# Substitutions in a minibinder against a ubiquitin-like protein

The target, a ubiquitin-like domain-containing protein from Saliceae, offers β-strands in which oily side chains lie among charged ones. A binder must satisfy backbone hydrogen bonds and cover the oily surface without stranding a charge. Here a 92-residue minibinder faces that problem.

Target: MQVKISFNDKELEVEVEENATVLGLKQRLHDKFSLQPLAQELEFDGFILQNHGKTLRSYHIGNNAKIVLRELFGISIHVVKQDKDGEPPHNFKIGRNIKKNKINSP

Starting binder: SSEQKKYIKEIRKYYKEENGKKKLIIDIPIAAPKSEEEIEKTLELFSKNLKEIEKDIIKFAKEEGNNDVEKIKKEIEKIKEEFAEFLKENSQ

Structure prediction before any mutation:
Amino acid sequence: MQVKISFNDKELEVEVEENATVLGLKQRLHDKFSLQPLAQELEFDGFILQNHGKTLRSYHIGNNAKIVLRELFGISIHVVKQDKDGEPPHNFKIGRNIKKNKINSP
Amino acid sequence: SSEQKKYIKEIRKYYKEENGKKKLIIDIPIAAPKSEEEIEKTLELFSKNLKEIEKDIIKFAKEEGNNDVEKIKKEIEKIKEEFAEFLKENSQ
Repeated sequence: MQVKISFNDKELEVEVEENATVLGLKQRLHDKFSLQPLAQELEFDGFILQNHGKTLRSYHIGNNAKIVLRELFGISIHVVKQDKDGEPPHNFKIGRNIKKNKINSP
Repeated sequence: SSEQKKYIKEIRKYYKEENGKKKLIIDIPIAAPKSEEEIEKTLELFSKNLKEIEKDIIKFAKEEGNNDVEKIKKEIEKIKEEFAEFLKENSQ
């Protein structure tokens, strides 16, 4: 079956298997948009497709369904205790990773 | 909070222990803004969420024997500034 993906004011038709999962669709979109599945938010009929293991049919997604794709940026903040007793402020570290998940970014 | 969900998605907070080191990890998924208006709203909501995250980090640090609240506040301000620059460079 085919679905219509709306992304950045453009529409693309994507062929998927009748029993495709949400993850399967996201993997197809990864190939087309260079967005890893974790950077993808899919919405159908006002509902976010949160469960990667569920089929599109379980969300009532059929042929010619319109699905909205949004890009997600990722921010990760890491707070790590240092093992050695050091003078403050060296007793812990606050790191961060701010990324745009466009292309195979680790 | 329903308005926040348009810009900042579910924030995940969890703990890891690796090689005897305890870590607090906070993941903040953010919808890529498509306009100057969305950038401004995203920054506003991110700053509000960072105030709550700051409290979580201070609590974690104290539980692990560190009371340097001023260092934590300075790092949070840096994160705010870095994110603002990132949005302006990578949105459109």

Every structure and every verdict on binding comes from computation, not measurement. Each variant is made from, and compared with, the best design so far, the incumbent. Substituted residues belong to the binder, and the residues they touch to the target.

## p.Asp27Glu + p.Ala32Asp + p.Ile79Pro

Problem: Asp27 hydrogen-bonds to target Ser76, Ala32 pairs backbones with Glu71 and touches Phe73, and Ile79 rests against Ile77 and Arg96. Can these substitutions be regarded as beneficial?

Solution: No, they are predicted to be severely detrimental, and no reliable complex emerges. Proline may disrupt the binder's third helix, and Asp32 may repel target Glu71, but neither effect is isolated.

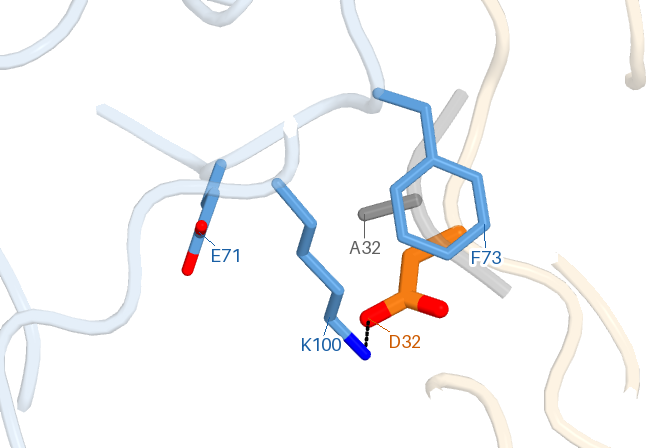
Close-up of p.Ala32Asp, with the old side chain gray, the new one orange, and target Glu71, Phe73 and Lys100 blue. In every panel, a dashed line is a polar contact in that particular model; only those that persist from model to model count as bonds in the text.

## p.Lys9Tyr

Problem: Lys9, in the first strand, forms a salt bridge with target Glu41 and touches Leu72. Does this variant bind less well?

Solution: Yes, less well in the model. Tyrosine touches both partners but has no positive charge, so the lost salt bridge is the likely cost.

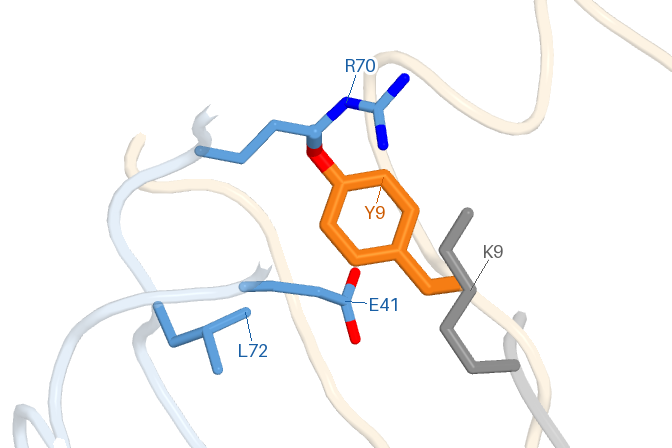
p.Lys9Tyr with target Glu41, Arg70 and Leu72.

## p.Asn19Phe + p.Phe86Leu + p.Ser91Leu

Problem: Phe86, in the third helix, contacts target Phe73, Ile98, Lys99 and Lys100. In the loops, Ser91 grazes Phe73 and Asn19 has no lasting partner. Is binding lower or higher afterwards?

Solution: Far lower by prediction, with no dependable placement. Leucine may fill the aromatic ring's space poorly, though the oily loop residues could also contribute.

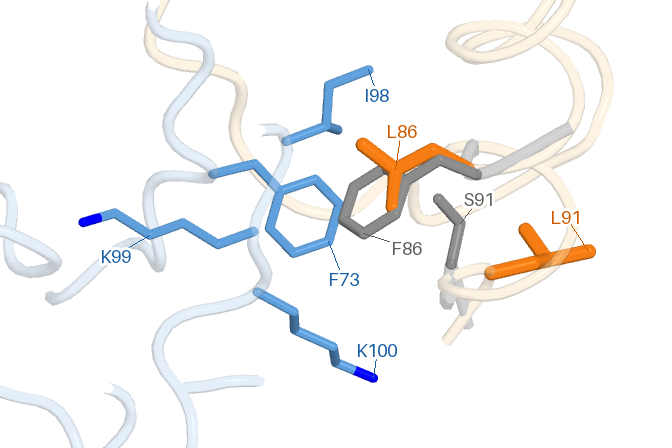
p.Phe86Leu + p.Ser91Leu, laid onto the incumbent's pose, with target Phe73, Ile98, Lys99 and Lys100.

## p.Ile25Leu + p.Leu87Ser

Problem: Ile25, in the second strand, lies against target His78, and helical Leu87 against Phe73. Are these substitutions likely to hurt?

Solution: No, the predicted interaction stays about the same, and the incumbent remains. Leu25 keeps its contact, Ser87 has no stable partner, and binder Asn66 gains a hydrogen bond to target His90's backbone. Leu87 appears dispensable here, perhaps because other residues also cover Phe73.

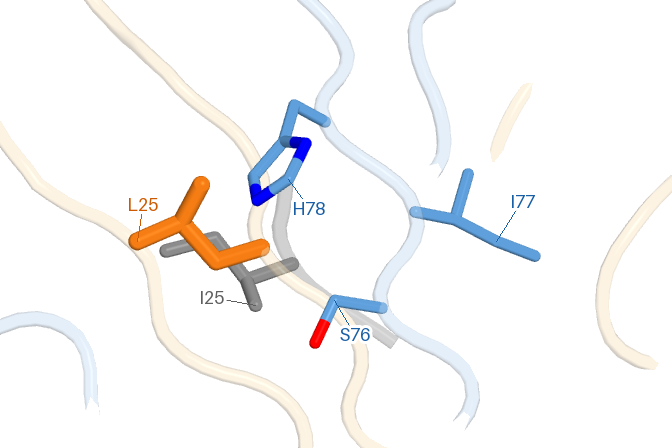
p.Ile25Leu with target Ser76, Ile77 and His78.

## p.Lys23Pro + p.Lys71Asp

Problem: Lys23 leans on target Val80, while helical Lys71 hydrogen-bonds to the backbone of Pro89 and Phe92. Does replacing them do anything?

Solution: Yes, it greatly weakens predicted binding, leaving the pose uncertain. Proline may distort the second strand, and aspartate cannot donate lysine's hydrogen bonds. Either could be responsible.

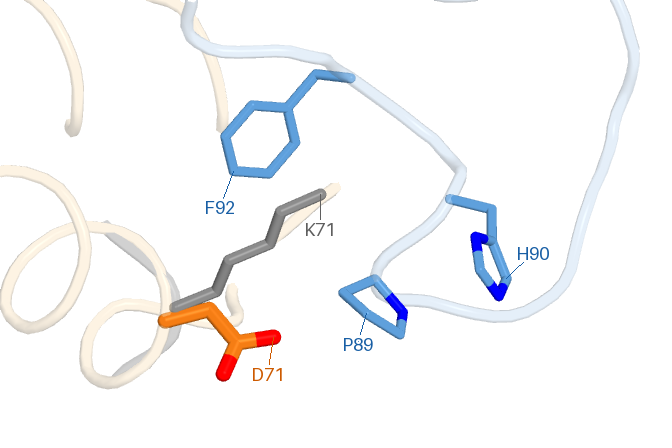
p.Lys71Asp, laid onto the incumbent's pose, with target Pro89, His90 and Phe92.

## p.Asp27Phe + p.Ile28Val + p.Phe60His

Problem: Asp27 bonds to target Ser76, Ile28 meets Ile75 through backbone and side chain, and Phe60, in the second helix, covers Val79. Is this combination beneficial?

Solution: No, it is predicted to be detrimental. Phe27 touches Ser76 without a hydrogen bond, Val28 keeps only its backbone pairing, and the more polar His60 still meets Val79. Poorer hydrophobic cover is one plausible reason.

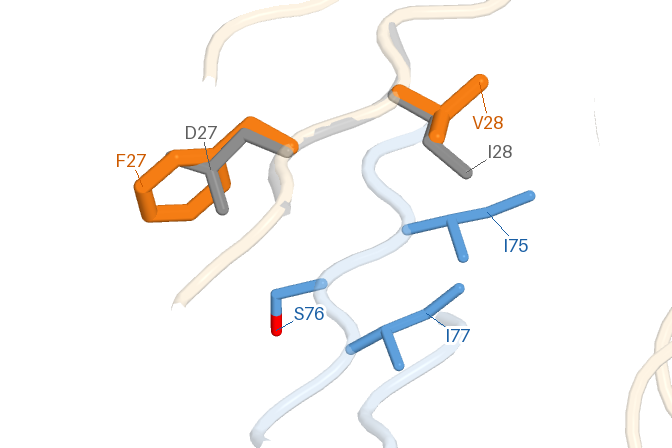
p.Asp27Phe + p.Ile28Val with target Ile75, Ser76 and Ile77.

## p.Asn19Gln + p.Leu24Glu + p.Asn90Asp

Problem: Asn19 has no lasting partner, Leu24 pairs backbones with target Val79, and helical Asn90 touches Lys100. Does this variant bind less well?

Solution: Yes, much less well in the model, which finds no convincing arrangement. Glu24 may bring charge into oily surroundings, although its share is unknown.

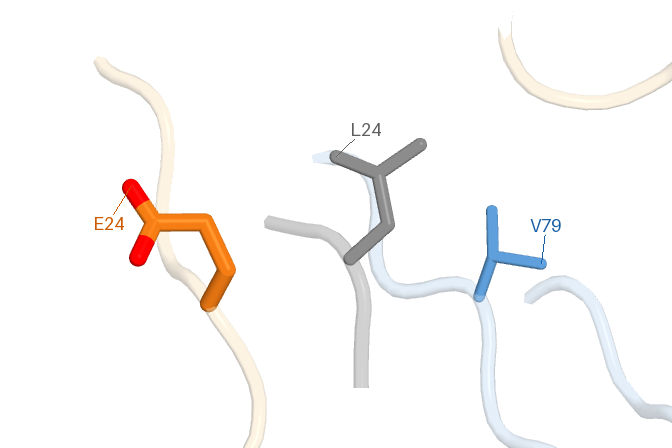
p.Leu24Glu, laid onto the incumbent's pose, with target Val79.

## p.Lys9Glu + p.Ile30Gln

Problem: Lys9 bridges to target Glu41, while Ile30 pairs backbones with Phe73 and touches Ile75. Is binding lower or higher afterwards?

Solution: Predicted binding is far lower, and the docking unreliable. Glu9 would face a like charge, consistent with the tyrosine result, and polar Gln30 may suit its oily neighbours poorly.

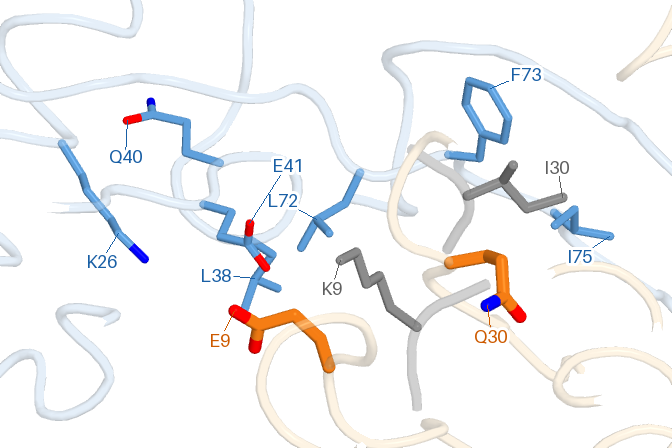
p.Lys9Glu + p.Ile30Gln with target residues including Glu41, Leu72, Phe73 and Ile75.

## p.Lys23Met + p.Pro29Ala + p.Asn66Ala

Problem: Lys23 touches target Val80, Pro29 brushes Phe73, and loop residue Asn66 meets Asn91 and Phe92. Could you tell me whether these substitutions hurt?

Solution: No, they are expected to help, and this variant becomes the incumbent. Met23 keeps Val80, Ala29 reaches Lys102, and Ala66 meets His90 and Phe92. Binder Glu10 gains a salt bridge to target Lys102, and binder Tyr14 and Asp27 reach Ser105, though some packing against Ile75 goes. Methionine may suit valine better, and removing proline may regularize the strand, but the credit cannot be divided.

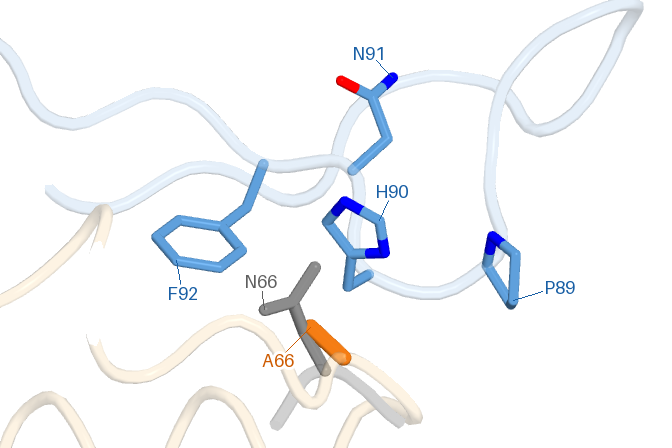
p.Asn66Ala with target Pro89, His90, Asn91 and Phe92.

## p.Ile28Leu + p.Phe86Ile

Problem: Ile28 pairs with and covers target Ile75, and Phe86 touches Phe73, Ile98 and Lys100. Does this pair do anything to binding?

Solution: Yes, it weakens it in the model. Both positions keep their partners, but the binder's Glu10 salt bridge and contacts with target Ser105 disappear. Both variants lacking Phe86 fare worse, which suggests, without proving, that the ring matters.

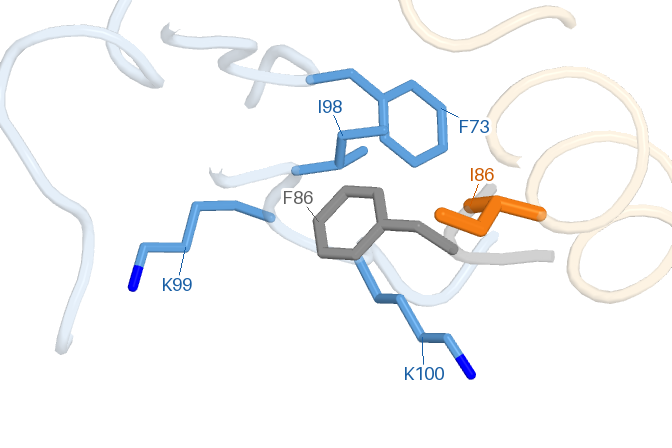
p.Phe86Ile with target Phe73, Ile98, Lys99 and Lys100.

## p.Ala29Phe + p.Leu50Ile + p.Ile53Tyr

Problem: Ala29 touches target Lys102, while Leu50 and Ile53, in the second helix, skim Ile77. Can this set be considered beneficial?

Solution: No, the prediction is unfavorable. Phe29 meets Ile103 instead, Ile50 still skims Ile77, and Tyr53 has no lasting partner. Links to target Lys102 and Ser105 vanish. The added bulk may displace that segment or crowd the binder's core.

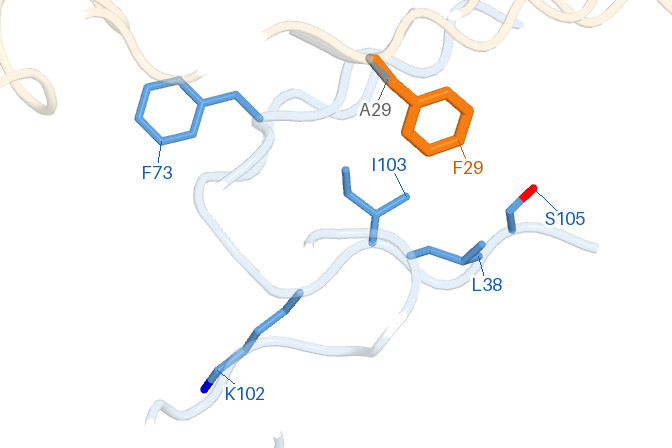
p.Ala29Phe with target Leu38, Phe73, Lys102, Ile103 and Ser105.

## p.Ile79Leu + p.Asn90Val

Problem: In the third helix, Ile79 contacts target Ile77 and Arg96, and Asn90 contacts Phe73 and Lys100. Does this variant bind less well?

Solution: Yes, far less well by prediction. Leu79 keeps both partners, Val90 loses Lys100, the Ser105 contacts go, and packing around target Ile75 shifts. These modest changes do not explain so large a drop.

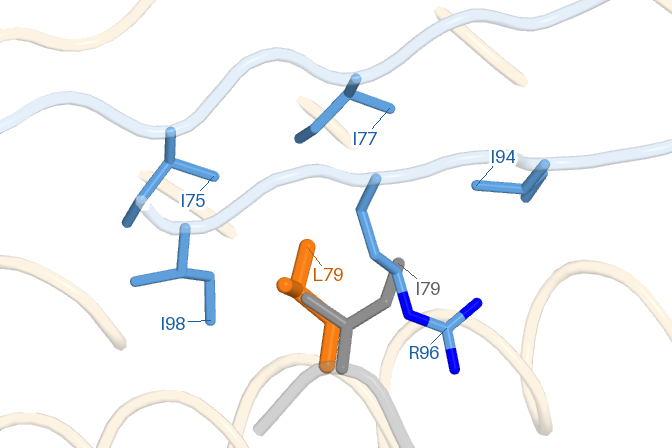
p.Ile79Leu with target Ile75, Ile77, Ile94, Arg96 and Ile98.

## p.Asp27Asn + p.Ala32Met

Problem: Asp27 bonds to target Ser76 and Ser105 and touches Ile103. Ala32, just beyond the strand, meets Glu71 and Phe73. Is binding lower or higher afterwards?

Solution: Lower, in the model. Asn27 retains only Ser76, Met32 keeps alanine's partners, and contacts with target Lys102 disappear. A looser hold on the target's C-terminal end may contribute.

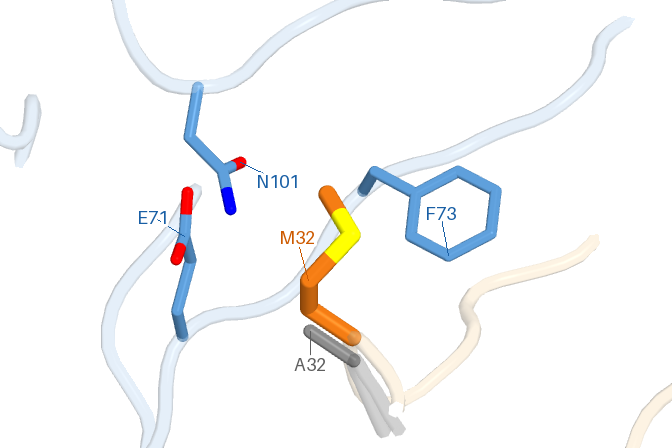
p.Ala32Met with target Glu71, Phe73 and Asn101.

## p.Glu82Pro + p.Leu87Phe

Problem: Glu82 forms a salt bridge with target Arg96, and Leu87 touches Phe73. Are these substitutions likely to hurt?

Solution: Yes, the predicted harm is large. Pro82 touches Arg96 without pairing charges, and Phe87 still meets Phe73. Proline probably strains the helix as well, though Phe87 could share the blame.

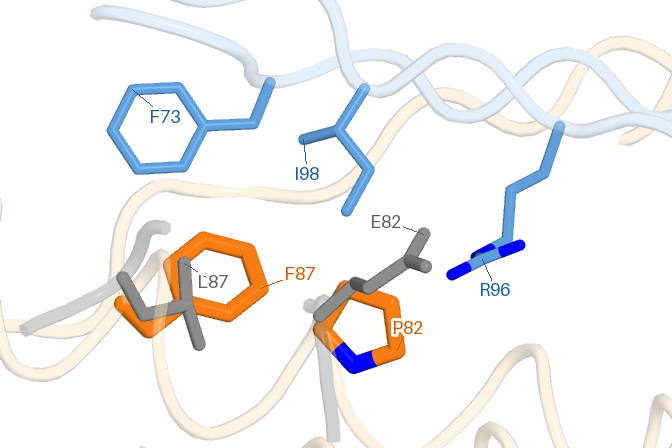
p.Glu82Pro + p.Leu87Phe with target Phe73, Arg96 and Ile98.

## p.Ala31Gln

Problem: Ala31, at the second strand's end, only grazes target Glu71 and Leu72. Does glutamine do anything here?

Solution: Yes, it strengthens predicted binding and is carried forward. Gln31 also brushes Arg70, and binder Arg12 replaces Tyr14 and Asp27 against target Ser105. A longer polar side chain may suit this charged edge, but such light contacts leave the gain largely unexplained.

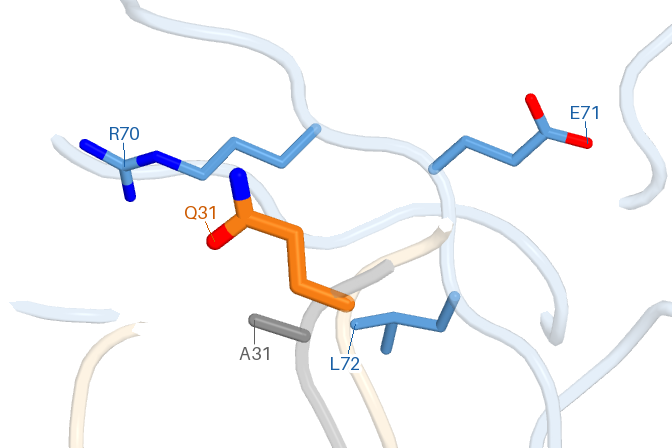
p.Ala31Gln with target Arg70, Glu71 and Leu72.

## p.Asp27Val + p.Ile30Val

Problem: Asp27 bonds to target Ser76 and touches Ile103, while Ile30 pairs backbones with Phe73. Can these substitutions be regarded as beneficial?

Solution: Yes, they are predicted to be beneficial, and both are kept. Val27 gives up the hydrogen bond but retains Ile103, and Val30 adds packing against Phe73. Binder Phe83 regains target Ile75, while the Glu10 salt bridge and Arg12's hold on Ser105 go. Compact, β-branched valine favors strands, which may explain why this variant improves where those with Glu27, Phe27 or Asn27 do not, though none changes position 27 alone.

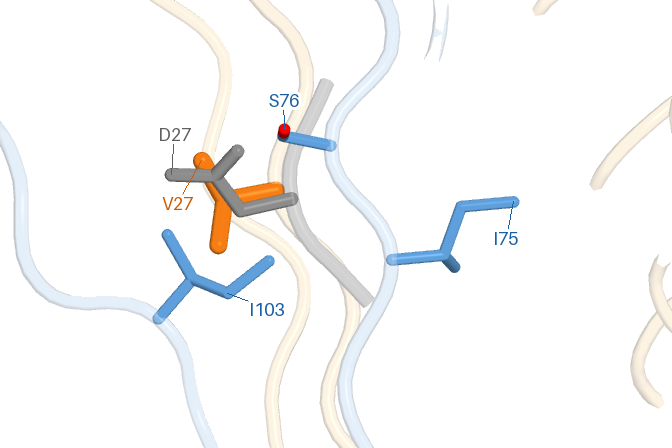
p.Asp27Val with target Ile75, Ser76 and Ile103.

## What the target wants

The best design carries p.Lys23Met + p.Asp27Val + p.Pro29Ala + p.Ile30Val + p.Ala31Gln + p.Asn66Ala and is predicted to bind far better than the start, with a confidently modelled interface.

Final binder: SSEQKKYIKEIRKYYKEENGKKMLIIVIAVQAPKSEEEIEKTLELFSKNLKEIEKDIIKFAKEEGANDVEKIKKEIEKIKEEFAEFLKENSQ

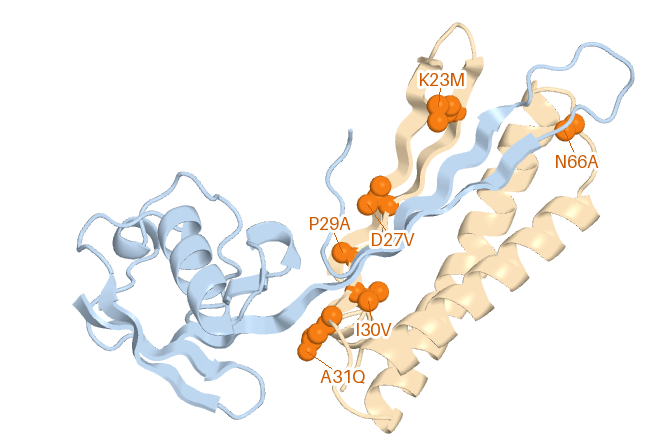
The final complex, with the target pale blue, the binder pale orange, and side chains that differ from the start as orange spheres.

The predictions favor a continuous binder strand whose positions 24, 26, 28, 30 and 32 pair backbones with target Val79, Ile77, Ile75, Phe73 and Glu71. They favor valines at binder positions 27 and 30, small residues at 29, 32 and 66, methionine at 23 and glutamine at 31, though most of these are tested only in combination.

Hydrophobic binder residues, notably Phe60, Ile79, Phe83 and Phe86, cover the target's strands. Around them, binder Lys9 pairs with target Glu41, binder Glu75 and Glu82 with target Arg96, and binder Lys71 with the backbone of target Phe92. Contacts with target Lys102 and Ser105 appear expendable.

The predictions argue against losing the positive charge at binder position 9. More tentatively, they disfavor new prolines in the pairing strand or third helix, strongly polar side chains at 24 or 30, and replacing the ring at 86.